The target is a YraN family protein from Gammaproteobacteria, and the stretch used here may be only one domain of it.
Target sequence: MRTWRQRRGRAAENRALAAARERGLTCLARNFQCRQGELDLVLDDGDEVVIVEVRYRNRTDYGDPAATVNAAKRRRIIAAARLFLLAHPALGDRGVRFDVVAVGPGERLEWIEAAFDADNW

The site is a patch built from several pieces of the target. A helix offers R82, L83, L85, L86 and A87, and leads into a loop with P89, L91, G92 and R94. Two strands lie nearby, one running from A29 through F32 to C34 and the other from V96 to F98. Acidic E48 and E113 sit at one side, next to the tail residues A114 to A118. The patch is therefore greasy in the middle, charged at the rim, and edged with strand backbone that can pair with a binder strand.

The binder is a 68-residue miniprotein. Its first loop lies along the target's V96 strand and tail, helix 1 covers the target's helix, a strand runs beside A29 to C34, and helix 2 rests on A87 and P89.
Starting binder: RRKRVSFFELLAEFLENINEDGVEVYYVDVDDGGGDGDVTKPSKVTKEQIKENKKQYKKWKKAMAAAQ

No binding has been measured for any of these designs; the structures and the outcomes alike are computed.

The first parent is the starting binder, and the candidate carries L10K/V28F. In the parent, L10 on helix 1 packs against the target's L85 and V96, while its backbone hydrogen-bonds to R82. V28, on the binder's strand, pairs backbone to backbone with the target's Q33. What happens when one becomes a charged lysine and the other a bulky phenylalanine?

Prediction: affinity falls sharply, and the parent stays. The model finds no placement it trusts, so the new contacts can't be read. A lysine charge facing greasy L85 and V96 is a likely cost, but the two edits aren't separated here.

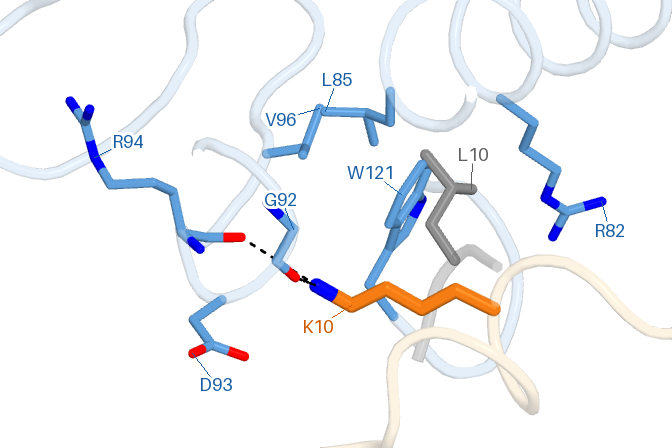
L10K in close-up, with the old side chain gray, the new one orange and target residues, including R82, L85 and V96, blue. In every panel, a dashed line is a polar contact in that particular model; only those that persist from model to model count as bonds in the text.

Q49 sits on helix 2, where its side chain hydrogen-bonds to the backbone of the target's A87 and packs on A87 and P89. The edit is Q49→A, which gives up that hydrogen bond. Is the bond worth more than a small, greasy surface?

Prediction: the candidate is expected to be a stronger binder, and it becomes the parent. A49 still rests on A87 and P89, and the binder's Y26 now packs on F32 and A87. A small nonpolar side chain probably suits this greasy spot better than a polar amide.

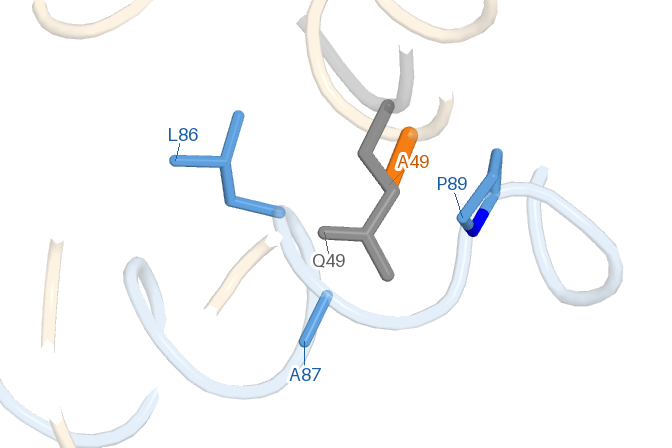
Q49A in close-up, with the target's L86, A87 and P89.

One helical turn further on, N53 uses its side chain to hydrogen-bond to the backbone of the target's L85 and L86, and it packs on L86 and P89. The edit N53→H swaps the small amide for a larger ring that is also polar. Can histidine do the same job?

Prediction: affinity falls sharply, so N53 stays. The model settles on no reliable placement, and the fate of the hydrogen bonds can't be read. The larger ring may simply not fit where asparagine does.

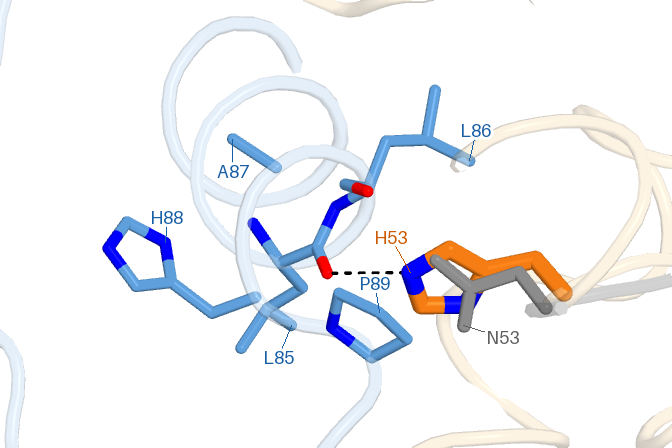
N53H in close-up, with the target's L85, L86, A87, H88 and P89.

V28 on the binder's strand packs on the target's A29. The edit V28→I adds a single carbon to a side chain that stays greasy. Does the extra bulk bring extra contact?

Prediction: the candidate is expected to be a weaker binder than the parent, which is kept. I28 only grazes A29, R30 and N31, and the neighboring D29 loses its backbone pairing with R30. The added bulk may disturb the strand's fit against the target.

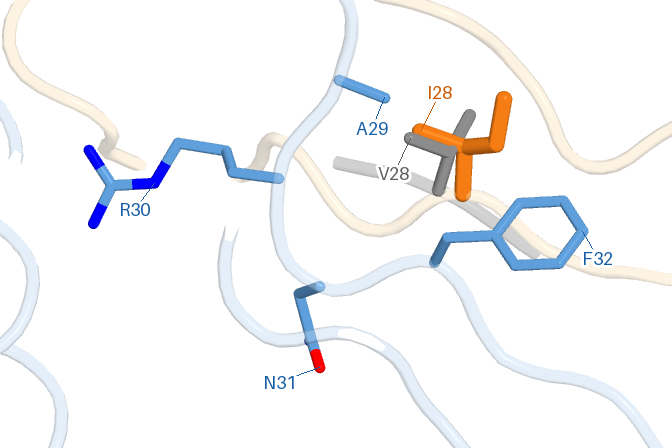
V28I in close-up, with the target's A29, R30, N31 and F32.

Two edits come together as V5I/Q56R. V5, in the first loop, pairs backbone to backbone with the target's V96 and packs on A118 and D119. Q56, late in helix 2, lies at the edge, grazing P89 and G92. Do a slightly larger greasy residue and a long positive one improve the grip?

Prediction: affinity falls sharply, and neither edit is kept. Yet I5 keeps the pairing and adds packing on V96, and R56 hydrogen-bonds to the backbone of P89. Elsewhere, L10 loses V96 and A49 loses A87. The new local contacts don't explain the drop, and this pair alone can't assign it.

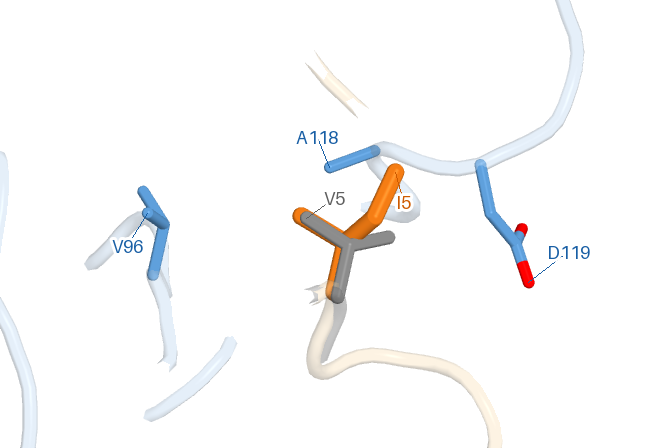
V5I in close-up, with the target's V96, A118 and D119.

V25, on the binder's strand, grazes the target's Q33, C34 and L83. The edit V25→Y puts a large aromatic ring with a hydroxyl there. Does it find more to hold?

Prediction: affinity is unchanged, and the parent stays as it is. Y25 grazes the same three residues. With so little contact before or after, the position probably has little say by itself.

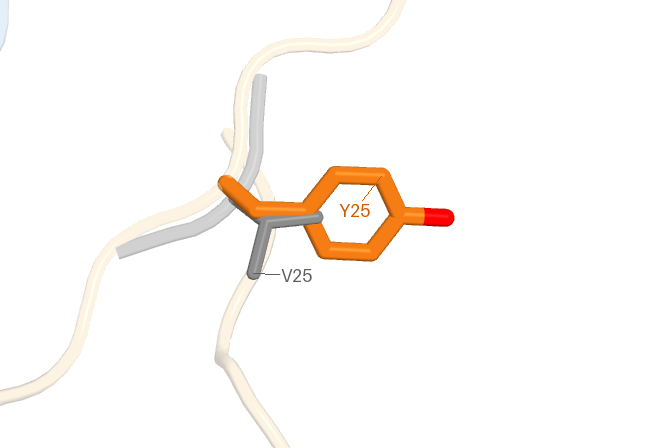
V25Y in close-up, with no target residue near enough to be drawn.

Next door, Y26 packs on the target's F32 and A87. The edit Y26→F removes only the hydroxyl and keeps the ring. Does the hydroxyl matter?

Prediction: affinity falls, and Y26 is retained. F26 leaves F32 and A87 and packs on L83 instead, while E24 and V45 lose their own packing on L83. Losing the hydroxyl may let the more greasy ring settle elsewhere.

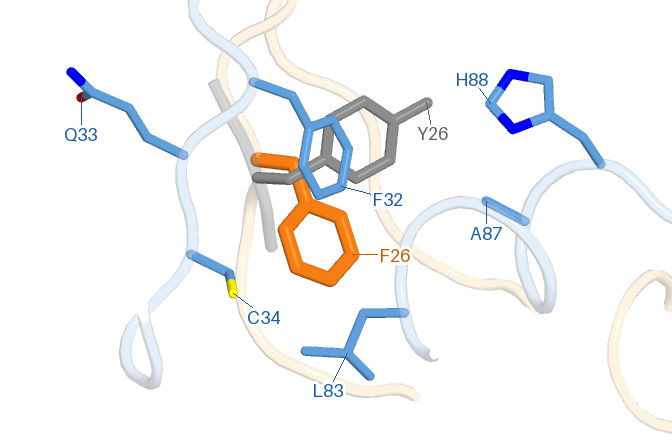
Y26F in close-up, with target residues including F32, L83 and A87.

Now V5→I is made alone on the same parent. V5 again starts from its backbone pairing with the target's V96 and its packing on A118 and D119. What does the isoleucine do without Q56R beside it?

Prediction: affinity holds level, so the edit isn't carried forward. I5 keeps every contact and adds packing on V96. As V5I alone is neutral here, the sharp fall of the earlier pair points to Q56R, or to the two acting together.

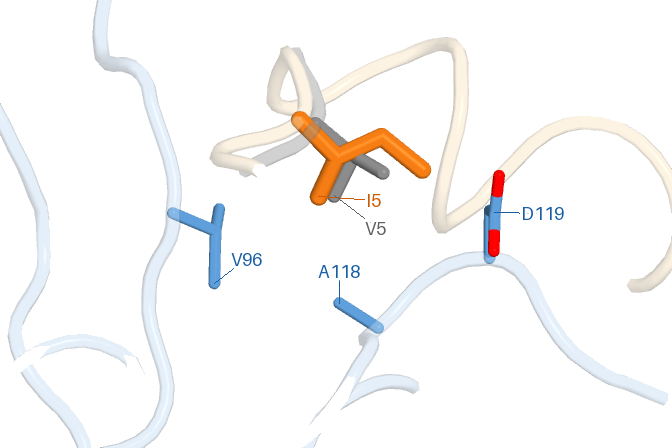
V5I alone in close-up, with the target's V96, A118 and D119.

The next candidate joins F14L/G22D. F14 on helix 1 packs on the target's R82 and L86. G22 sits in a loop and has no steady contact with the target. Can a smaller greasy residue replace the ring while an aspartate goes into the loop?

Prediction: affinity rises, and both edits enter the parent. L14 packs on R82 and L86 just as the ring did, and D22 still touches nothing on the target. The contacts don't show where the gain comes from, and the edits can't be credited separately.

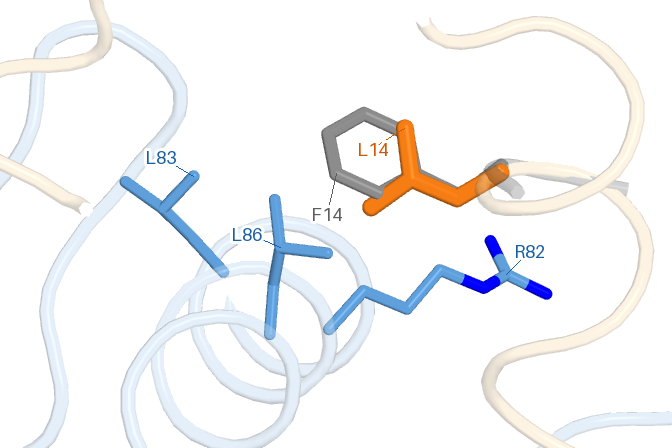
F14L in close-up, with the target's R82, L83 and L86.

Y26→F returns, this time on the parent that carries A49, L14 and D22. Y26 still packs on the target's F32 and A87. Does the new background change the answer?

Prediction: the candidate is again expected to be a weaker binder, and the tyrosine stays. F26 has no steady contact at all, and Y27 loses its backbone pairing with Q33. Losing the ring's place on F32 and A87 is the likely cost.

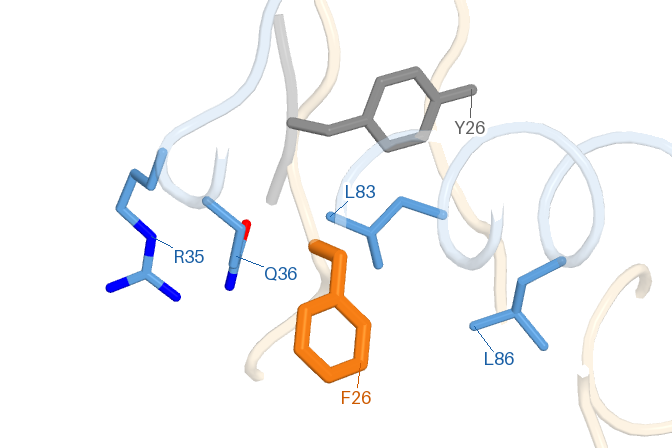
Y26F with the old binder laid onto the new pose, and the target's R35, Q36, L83 and L86.

G37 lies in a loop, with no steady contact to the target. The edit G37→P replaces the most flexible residue with the most rigid. Can a residue that touches nothing still matter?

Prediction: affinity falls, and the glycine is kept. P37 touches nothing either, but K3 loses D117, E24 loses L83 and Y26 loses F32. The stiffer loop may shift the binder slightly, which would be an indirect effect.

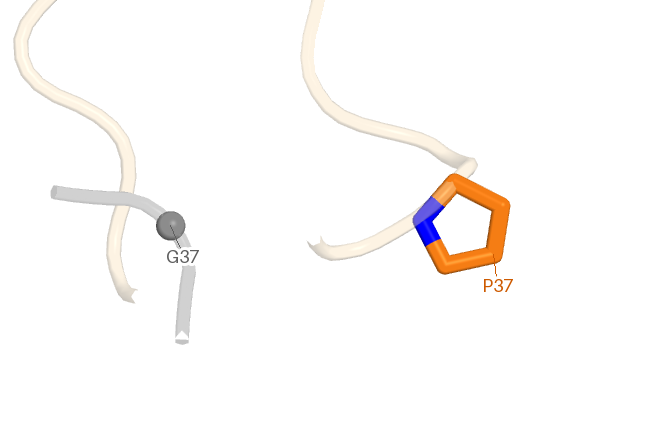
G37P with the old binder laid onto the new pose, and no target residue near enough to be drawn.

L14 on helix 1 packs on the target's R82 and L86. The edit L14→M keeps it greasy and of similar size, but makes it more flexible. Is the exact shape important?

Prediction: no real change in affinity, so leucine remains in the parent. M14 packs on the same two residues. Either greasy side chain seems to fill the place.

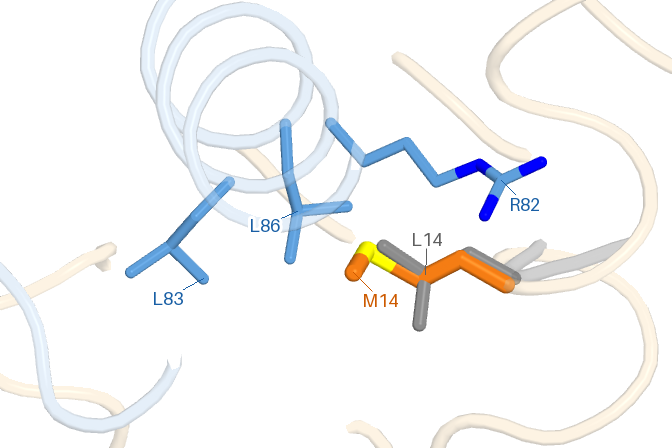
L14M in close-up, with the target's R82, L83 and L86.

K3, in the first loop, packs on the target's acidic D117. The edit K3→N trades a long positive side chain for a short, neutral, polar one. Which suits the target's tail?

Prediction: affinity rises, and N3 joins the parent. Its side chain hydrogen-bonds to the backbone of A114, and it packs on A114, F116 and D117. The short amide probably lies closer to the tail than the long lysine did.

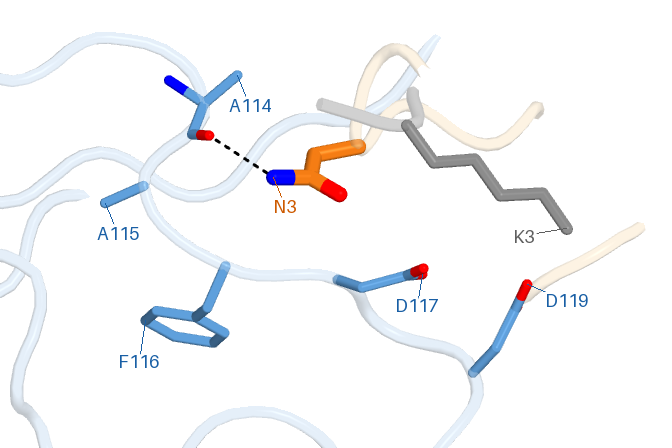
K3N in close-up, with target residues including A114, F116 and D117.

Now the first loop takes V5I/S6E. V5 pairs with the target's V96 through its backbone and packs on it, while S6 grazes R94, G95 and V96. Does a negative charge near R94 help?

Prediction: affinity falls, and the parent is unchanged. I5 keeps its contacts, but E6 only grazes R94 and G95. Nearby, R4 drops its packing on R97 and N3 loses F116. V5I was neutral alone on an earlier parent, so S6E is the likelier cause, though not a proven one.

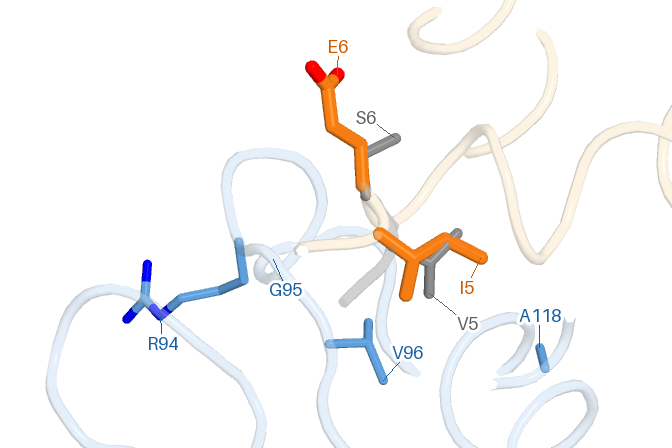
V5I and S6E in close-up, with the target's R94, G95, V96 and A118.

The candidate here is V23L/E24D. V23 has no steady contact with the target. E24 forms a salt bridge with the target's R35, hydrogen-bonds to Q36 and packs on L83. Will a shorter acid and a larger greasy neighbor serve as well?

Prediction: the candidate is expected to be a weaker binder, and both old residues stay. D24 only grazes R35, L23 grazes L83 and L86, and Y26 loses F32 and A87. Aspartate keeps the charge but is one carbon shorter, which may leave it out of reach; the share due to V23L is unknown.

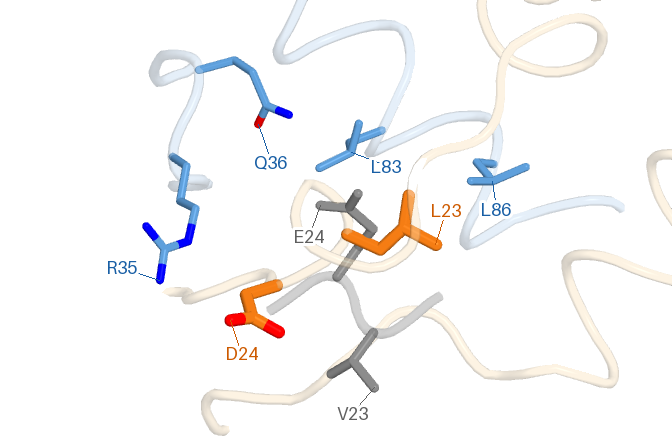
E24D and V23L in close-up, with the target's R35, Q36, L83 and L86.

R4, in the first loop, forms salt bridges with the target's E48 and E113 and packs on E48 and R97, despite sharing a positive charge with R97. The edit R4→D reverses its charge. Which neighbor counts for more?

Prediction: affinity falls sharply, and R4 is kept. Both salt bridges vanish, and D4 sits near E48 with the same negative charge. Repulsion in place of attraction is the probable reason.

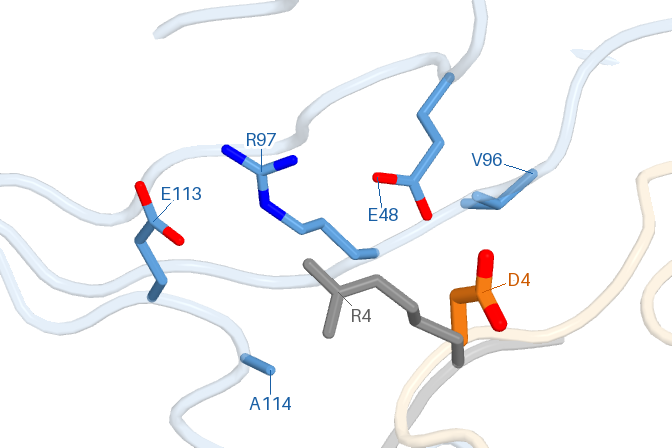
R4D in close-up, with target residues including E48, R97 and E113.

Two strand edits now meet in V25Y/Y26F. V25 grazes the target's Q33, C34 and L83, and Y26 packs on F32 and A87. In effect the tyrosine moves one place along. Does the pair behave like either edit alone?

Prediction: affinity stays level, and the parent isn't replaced. Y25 grazes the same residues as V25, and this time F26 keeps its packing on F32 and A87. Holding those two contacts may be what spares the pair.

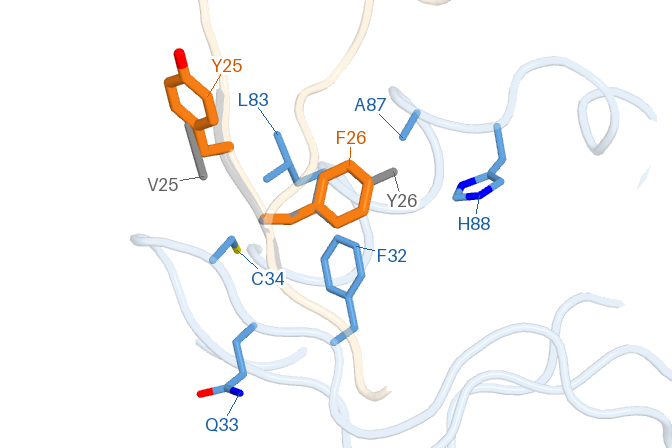
Y26F and V25Y in close-up, with target residues including F32, L83 and A87.

On this same parent, Y26→F is made without its partner. Y26 starts from the same packing on the target's F32 and A87. Is V25Y needed for the phenylalanine to be tolerated?

Prediction: affinity falls, so tyrosine stays. F26 packs on L83 instead of F32 and A87, and D29 loses its backbone pairing with R30. Set beside the pair, this suggests that Y25 offsets the loss of the hydroxyl at 26.

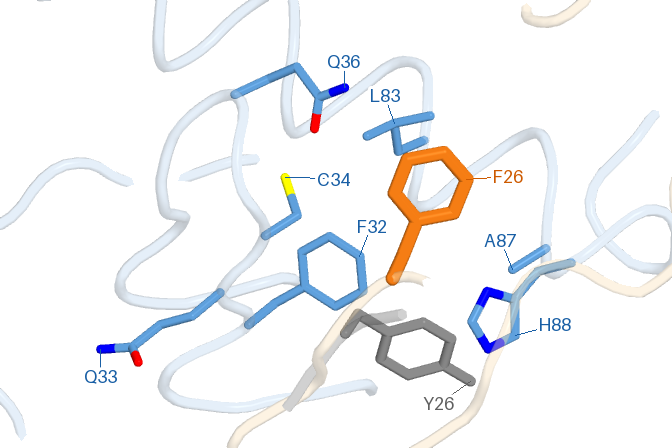
Y26F alone in close-up, with target residues including F32, L83 and A87.

V30 follows the binder's strand and has no steady contact with the target. The edit V30→P places a rigid residue beside D29, whose backbone pairs with the target's R30. Does the strand edge tolerate it?

Prediction: the candidate is expected to be a weaker binder, and V30 remains. P30 touches nothing, but D29 loses its pairing with R30 and Y26 loses A87. Proline's rigid backbone probably disturbs the strand next to it.

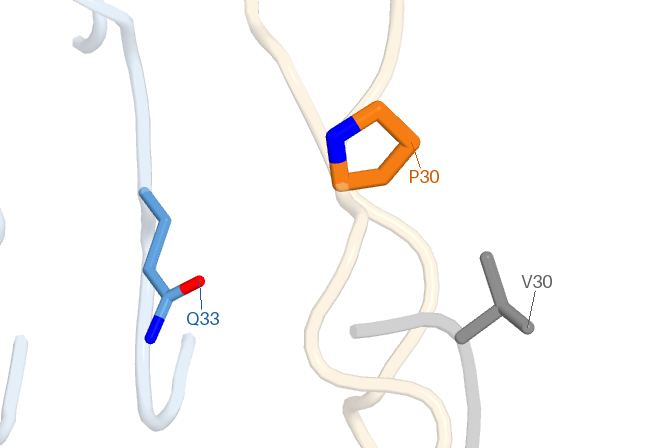
V30P with the old binder laid onto the new pose, and the target's Q33.

The overall best is therefore the parent carrying K3N, F14L, G22D and Q49A. It is predicted to bind far more strongly than the starting binder, and its modelled interface is a confident one.
Final binder: RRNRVSFFELLAELLENINEDDVEVYYVDVDDGGGDGDVTKPSKVTKEAIKENKKQYKKWKKAMAAAQ

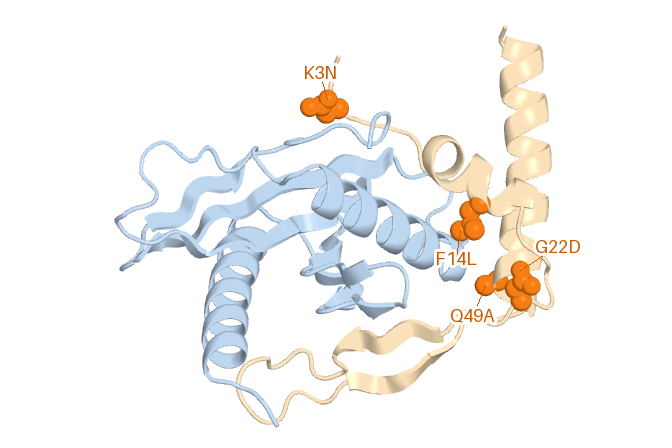
The whole final complex, with the target pale blue, the binder pale orange, and the side chains that differ from the start as orange spheres.

What does this target want from a binder? The predictions favor a greasy center. Helix 1 should offer side chains such as L10, L11 and L14 to the target's R82, L85 and L86; leucine and methionine do equally well at 14. At 49 a small alanine against A87 and P89 is preferred to glutamine, even at the cost of a hydrogen bond. At 53, asparagine should stay, as its side chain holds the backbone of L85 and L86 and histidine fares far worse.

At the rim, charge and length matter. Position 4 needs a positive side chain for E48 and E113, and a negative one should be avoided. Position 3 favors a short polar asparagine at the tail. Position 24 is best left as glutamate, facing R35 and Q36, though its shortening was tried only together with V23L. S6E and Q56R are also best avoided, with the same kind of doubt, since each came with V5I. V5I alone brings no gain.

Along the strand, the predictions favor an aromatic ring at 26 that rests on F32 and A87: tyrosine when 25 is valine, with phenylalanine holding level only beside Y25. V28 should stay, since isoleucine is predicted to weaken binding. Proline at 30 or 37 is to be avoided, a reminder that residues without target contacts can still affect those that have them.